The binder covers a patch of dihydrolipoamide acyltransferase from Desulfobacterales where a beta strand runs beside a helix, with loops at the margins. It is a 91-residue minibinder, and each mutant is made from the best design so far, the incumbent. Every structure and outcome here is a computed prediction, untested by experiment.

Target sequence: MKKIDLSGLKIGMENTLRIIVSKENSAEAVGYIGMPVLGTPHLVGVMETTCIFVHEFLPENYLTVGVANSMKHLSASPIGATIVSKSRLTAIEGRKLTYHIEVHDSVEKVAEGTHTRFIVDSRDFFENLERKKHKLGLT

Starting binder: SLPFALEFTIRDPRPEPFDVAPVRRRIRRVRRLLARGDTRPRPSDIVLYIALRAARAPARRLGAYVEGYEVSASKDGEDNLLRIAAVMRPR

Predicted structure:
Amino acid sequence: MKKIDLSGLKIGMENTLRIIVSKENSAEAVGYIGMPVLGTPHLVGVMETTCIFVHEFLPENYLTVGVANSMKHLSASPIGATIVSKSRLTAIEGRKLTYHIEVHDSVEKVAEGTHTRFIVDSRDFFENLERKKHKLGLT
Amino acid sequence: SLPFALEFTIRDPRPEPFDVAPVRRRIRRVRRLLARGDTRPRPSDIVLYIALRAARAPARRLGAYVEGYEVSASKDGEDNLLRIAAVMRPR
Repeated sequence: MKKIDLSGLKIGMENTLRIIVSKENSAEAVGYIGMPVLGTPHLVGVMETTCIFVHEFLPENYLTVGVANSMKHLSASPIGATIVSKSRLTAIEGRKLTYHIEVHDSVEKVAEGTHTRFIVDSRDFFENLERKKHKLGLT
Repeated sequence: SLPFALEFTIRDPRPEPFDVAPVRRRIRRVRRLLARGDTRPRPSDIVLYIALRAARAPARRLGAYVEGYEVSASKDGEDNLLRIAAVMRPR
């Protein structure tokens, strides 16, 4: 196993992502007609996206892949609302990174949860992906 | 005029301030990728690629386009902040 220099990471690092709820990220966009609120699938995506900031602190050619999500969607946010997703790096265990995330609109907490990512060498990752494409017949 | 389509802030509790010059160079590189429709950023650019790409749909919804990005480094107490925000311009 190759050693990775993780000295660029520190528990307590945070990232904030601010977005606006729209038709494109609403429950209507995934087929729930008449429900003009932020869709849970997109909210999970926003929460995960807020965690990728650690790439800024990894050595060249390393990236992270999502491994696990756990979240509660606590309130609805109508189209037009601004949502703020804030993540904090809470644990580093070898190549495994754990985050806590909270999401708010201007009124209340919208969501909270945890997210887990794994640090991988991008070259190894894409080589393995190519081998799997051959096994699946997608070459 | 227009509100930011996306604002991305990284907070680092270490004492070393962010250096914005490399970030600005990387933003220019990523913007060229996006203009070409290229979906393969360097691993070191993935965060910026996702952030810059994500700003385009909200800008379009407001009848605008992303003209550029504001990049700044600052301190909040002992923490260092790196802020990247999409600047929109009406069409």

The first mutant puts asparagine in place of Ile10, in the binder's first strand. The starting design has no reliable placement on the target, so its contacts are unknown. The predicted outcome is a loss of binding. The mutant cannot be placed either, leaving the cause open.

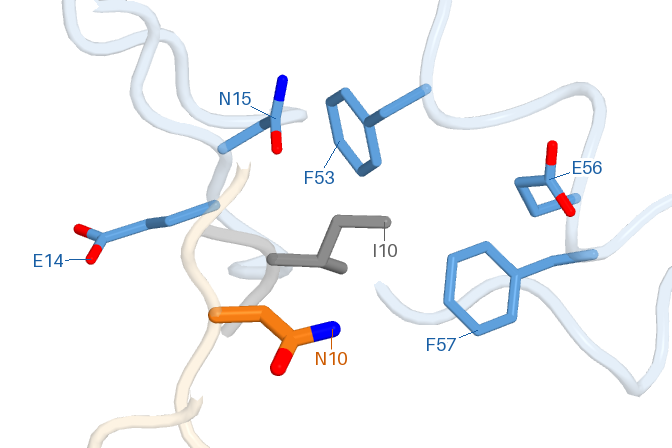
Asparagine (orange) in place of Ile10 (gray), with target residues including Asn15, Phe53 and Phe57 in blue. The close-ups each come from a single predicted structure, whose polar contacts are dashed; a bond that most other predictions lack is treated as absent in the text.

Valine in place of Pro43 alters the binder's second helix, again with no contacts to consult. This variant is predicted to bind about as well as the starting design, which stays. Its position is also uncertain.

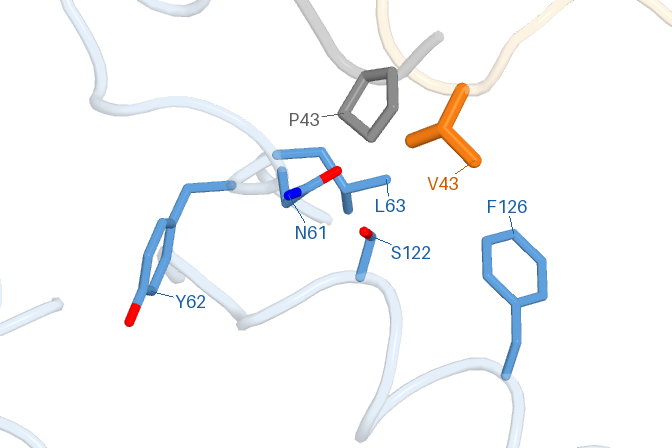
Valine in place of Pro43, with target Asn61, Leu63 and Ser122.

Farther along that helix comes glycine in place of Arg61, whose partners are likewise unknown. The computed effect is favorable, and the mutant becomes the incumbent. The binder now settles into a defined position, with Gly61 just grazing target Glu24. Since glycine offers so little contact, the benefit may come from removing an obstructive side chain.

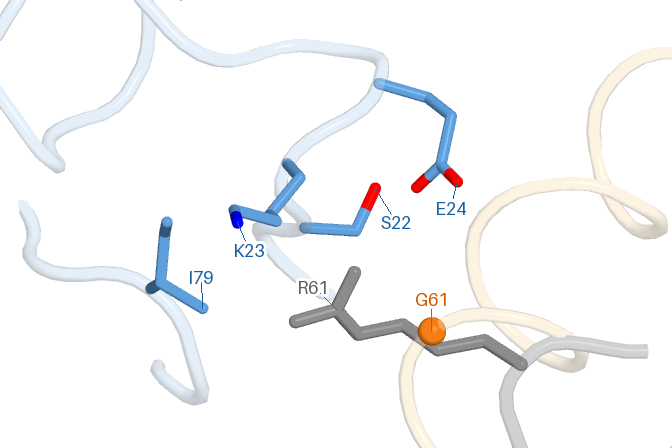
Glycine in place of Arg61, with target Ser22, Lys23 and Glu24.

Binder Arg14, in a loop, hydrogen-bonds to the backbone of target Ser7 and Gly8 and rests against Gly8 and Lys10. With asparagine in place of Arg14, the expected outcome is a loss of binding. Asparagine only brushes target Lys10 and is probably too short to reach those backbone groups.

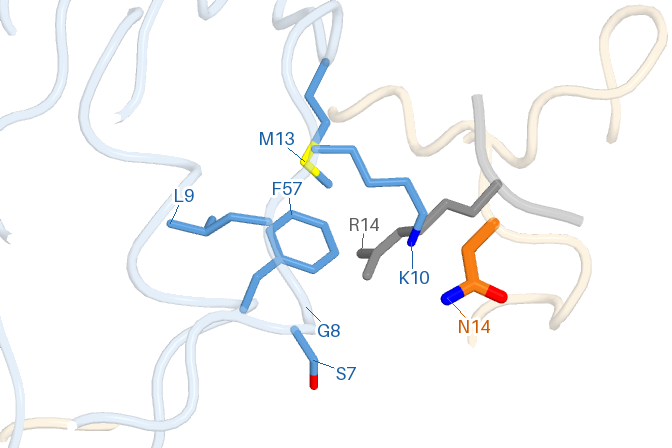
Asparagine in place of Arg14, with target Ser7, Gly8 and Lys10.

Phenylalanine in place of Val47 enlarges a second-helix residue that touches target Ile52, Phe53 and His55. This variant is predicted to bind far more strongly and is carried forward. The ring keeps Ile52 and Phe53 and trades His55 for target Thr49, suggesting that it fills this largely nonpolar helical surface better. Elsewhere, binder Arg40 meets target Phe126, while binder Leu62 leaves target Ile20.

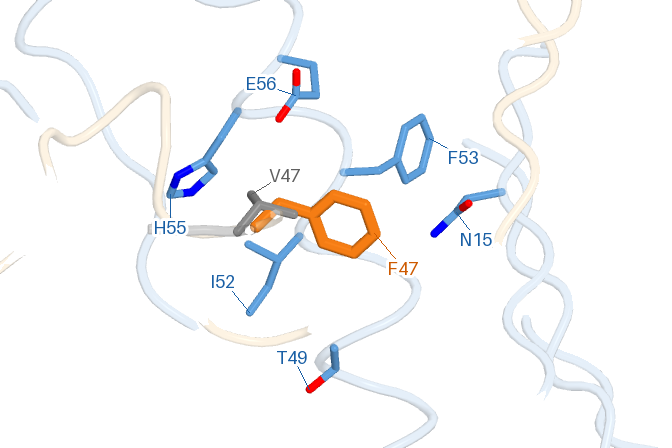
Phenylalanine in place of Val47, with target Thr49, Ile52 and Phe53.

In this incumbent, Pro43 touches target Asn61 and hydrogen-bonds through its backbone to target His55. Arginine in place of Pro43 has an unfavorable computed effect. It reaches target Leu63 and hydrogen-bonds to Ser122, but the proline's contacts go, as does that of binder Arg40 with target Phe126. Valine was tolerated here earlier, so arginine's length or charge may be the difficulty.

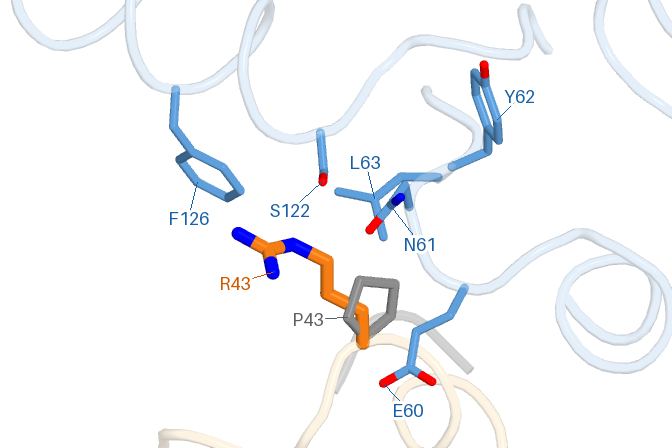
Arginine in place of Pro43, with target Leu63, Ser122 and Phe126.

The next mutant has tyrosine in place of Thr9 and histidine in place of Arg11. The original residues pair backbone to backbone with target Thr16 and Glu14, respectively, and Arg11 also forms a salt bridge with Glu14. The predicted outcome is a large loss of binding. The pairing survives and tyrosine leans on Thr16, but the salt bridge disappears. That is a plausible cause, though neither mutation is tested alone.

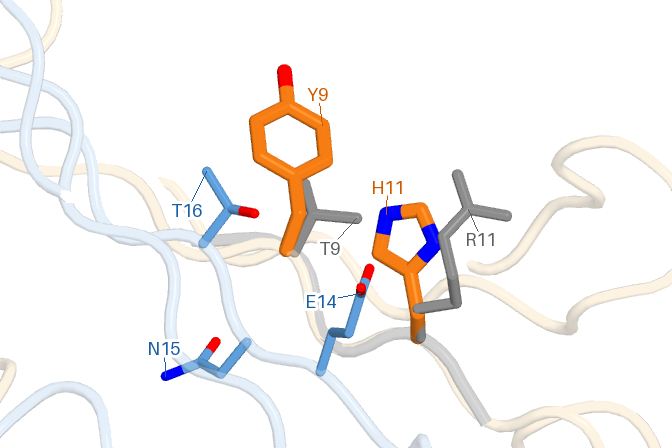
Tyrosine in place of Thr9 and histidine in place of Arg11, with target Glu14, Asn15 and Thr16.

Arg26, in the binder's first helix, forms a salt bridge with target Glu56. Built with valine in place of Arg26, the variant is modelled as much the weaker binder. Valine makes no lasting target contact. Binder Phe47 and Leu48 now touch Glu56, but nonpolar neighbors presumably cannot replace a positive partner.

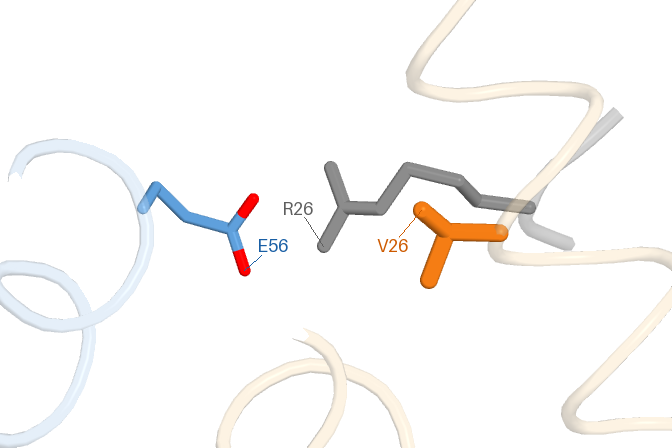
Valine in place of Arg26, with target Glu56.

Glutamine in place of Leu6 comes with tyrosine in place of Ile10. The leucine lies against target Leu17 and Ile19, the isoleucine against target Asn15, Phe53 and Phe57. The computed effect is strongly unfavorable. Both positions keep their neighbors, and tyrosine adds a hydrogen bond to target Glu56, while binder Pro58 loses target Ile19. Burying polar groups against greasy surfaces may be costly, but the blame cannot be divided between the mutations.

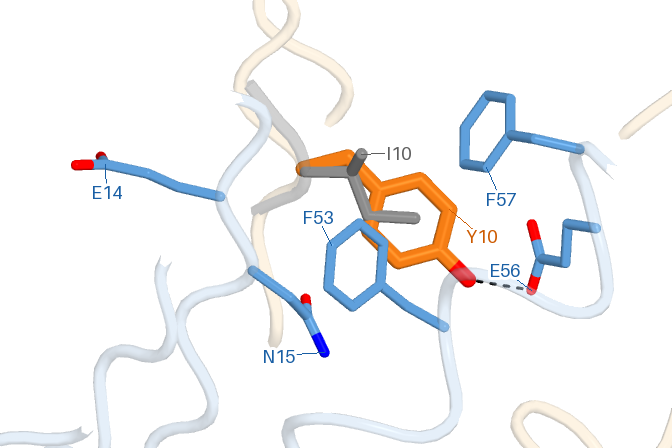
Tyrosine in place of Ile10, with target Phe53, Glu56 and Phe57.

Asp12, at the end of the binder's first strand, makes only glancing contact with target Met13 and Phe57. The expected outcome of proline in place of Asp12 is a large loss of binding. Proline settles against Phe57, but binder Arg14 releases target Gly8 and binder Leu6 leaves target Ile19. Proline's constrained backbone may distort the strand and the following loop.

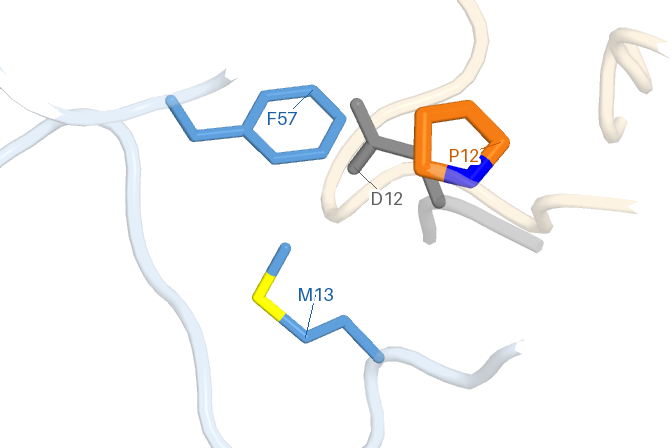
Proline in place of Asp12, with target Met13 and Phe57.

Glutamine in place of Pro58 changes a second-helix residue that rests on target Ile19. This variant is the stronger predicted binder and becomes the incumbent. Glutamine hydrogen-bonds to target Asn25 and the backbone of target Ile20, which proline's side chain cannot do. These bonds likely help, although other contacts shift too, including a new hydrogen bond between binder Ser44 and target Glu60.

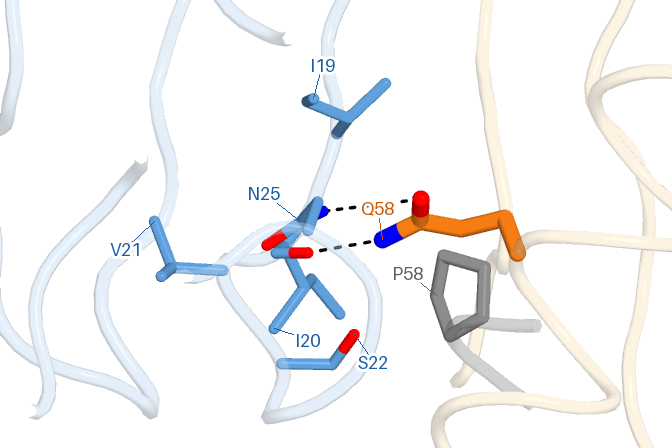
Glutamine in place of Pro58, with target Ile19, Ile20 and Asn25.

Aspartate in place of Glu7 is combined with histidine in place of Arg26. Binder Glu7 has a backbone pairing and a salt bridge with target Arg18, while Arg26 bridges to target Glu56. The computed effect is strongly unfavorable. Aspartate retains both interactions, whereas histidine offers Glu56 only a hydrogen bond. The earlier valine at position 26 points to the missing salt bridge as a cause, though aspartate may contribute.

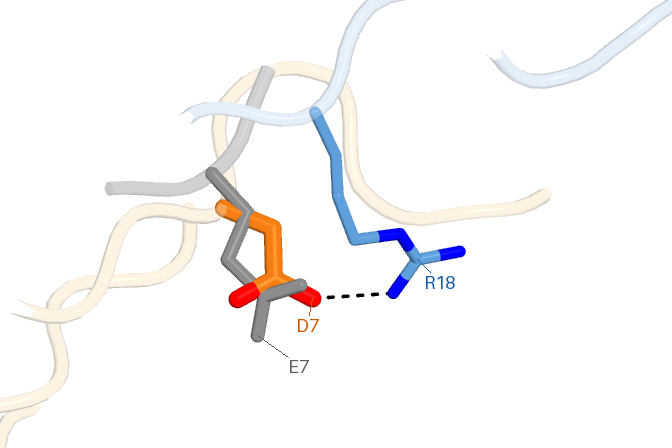
Aspartate in place of Glu7, with target Arg18.

Glutamate in place of Asp12 lengthens the side chain that skims target Met13 and Phe57. The predicted outcome is a loss of binding. Glutamate touches both more fully, yet binder Arg14 again releases target Gly8, and binder Pro13 leaves target Lys10. As with proline, closer local contact seems to come at the neighboring loop's expense.

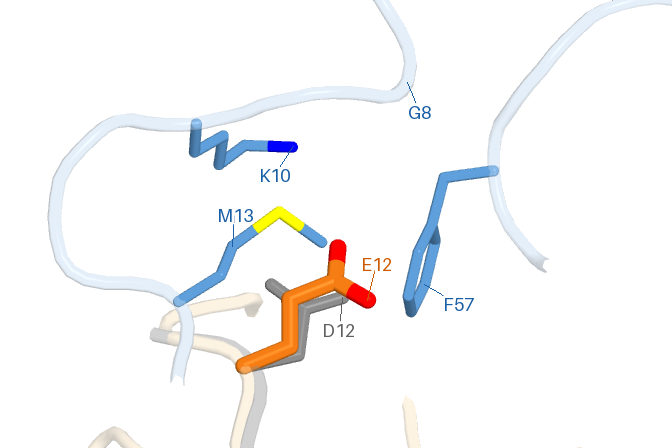
Glutamate in place of Asp12, with target Gly8, Lys10, Met13 and Phe57.

Lysine in place of Glu7 reverses the charge paired with target Arg18. This variant is expected to bind more weakly than the incumbent. The backbone hydrogen bond remains but the salt bridge goes, and the facing positive charges probably repel.

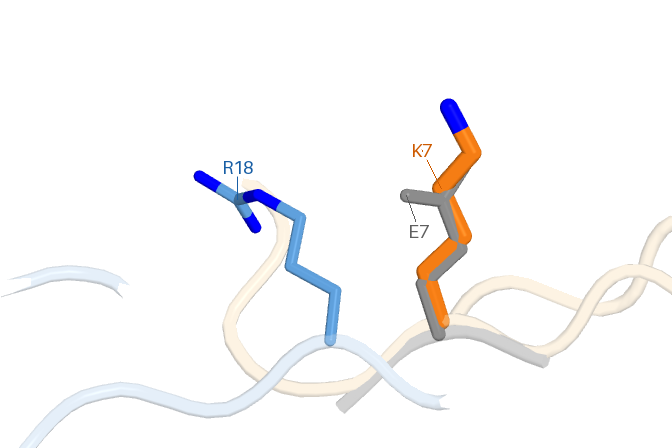
Lysine in place of Glu7, with target Arg18.

Another mutant carries glutamine in place of Pro13 and methionine in place of Gln58. The loop proline touches target Lys10 and Met13, and Gln58 hydrogen-bonds to target Ile20 and Asn25. The computed effect is unfavorable. Methionine exchanges those bonds for contact with target Ile19. Binder Gln13 gains a backbone hydrogen bond to target Lys10, and binder Asp12 a salt bridge to it, but binder Arg14 loses target Gly8 and Lys10. Either site could account for the decline.

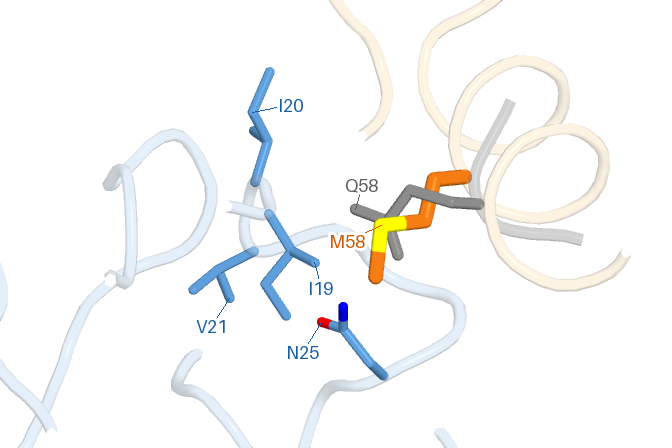
Methionine in place of Gln58, with target Ile19, Ile20 and Asn25.

Threonine in place of Phe8 is paired with serine in place of Asp12. The phenylalanine lies against target Leu17 and Thr49, and the aspartate grazes target Met13 and Phe57. The predicted outcome is a gain in binding, and both mutations are kept. Threonine hydrogen-bonds to target Asn15 and the backbone of Thr16, serine touches Phe57, and binder Arg14 reaches Met13. The new bonds may secure the paired strands, and a small residue may suit position 12, but the two contributions cannot be separated.

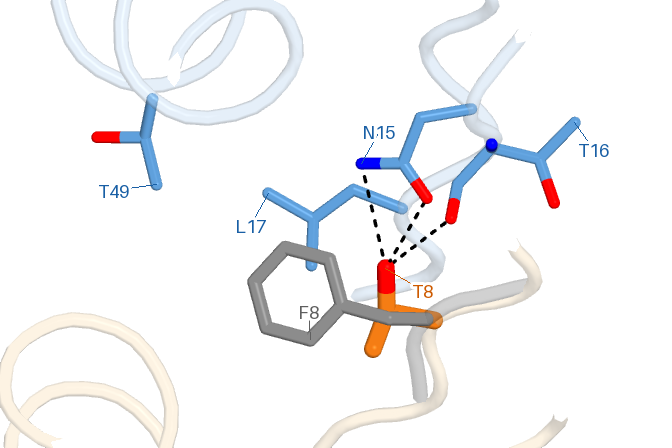
Threonine in place of Phe8, with target Asn15, Thr16, Leu17 and Thr49.

This mutant is the best design overall, carrying Thr8, Ser12, Phe47, Gln58 and Gly61. It is predicted to bind far better than the start, with a confidently modelled interface.

Final binder: SLPFALETTIRSPRPEPFDVAPVRRRIRRVRRLLARGDTRPRPSDIFLYIALRAARAQARGLGAYVEGYEVSASKDGEDNLLRIAAVMRPR

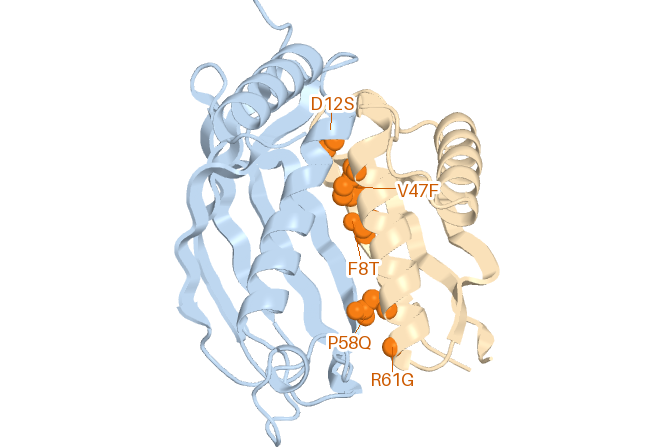
The final complex, with the target in pale blue, the binder in pale orange and the side chains that differ from the start as orange spheres.

Against this target, the predictions favor a binder strand whose positions 7, 9 and 11 pair with the backbone of target Arg18, Thr16 and Glu14. They also favor matched charges: an acid at binder position 7 for target Arg18, arginine at 26 for target Glu56 and, less certainly, arginine at 11 for target Glu14. The target's nonpolar patches appear to suit an aromatic ring at binder position 47, against target Ile52 and Phe53, and aliphatic side chains at binder positions 6 and 10.

At the binder's margins, the predictions favor arginine at 14 and glutamine at 58, both reaching the target's backbone, and glycine over arginine at 61. Threonine at 8 and serine at 12 are supported only as a pair. The changes to avoid are breaking the salt bridges, setting polar groups against the nonpolar patches, putting arginine at 43, and putting proline or glutamate at 12, where added contact comes with a looser predicted hold by the neighboring loop.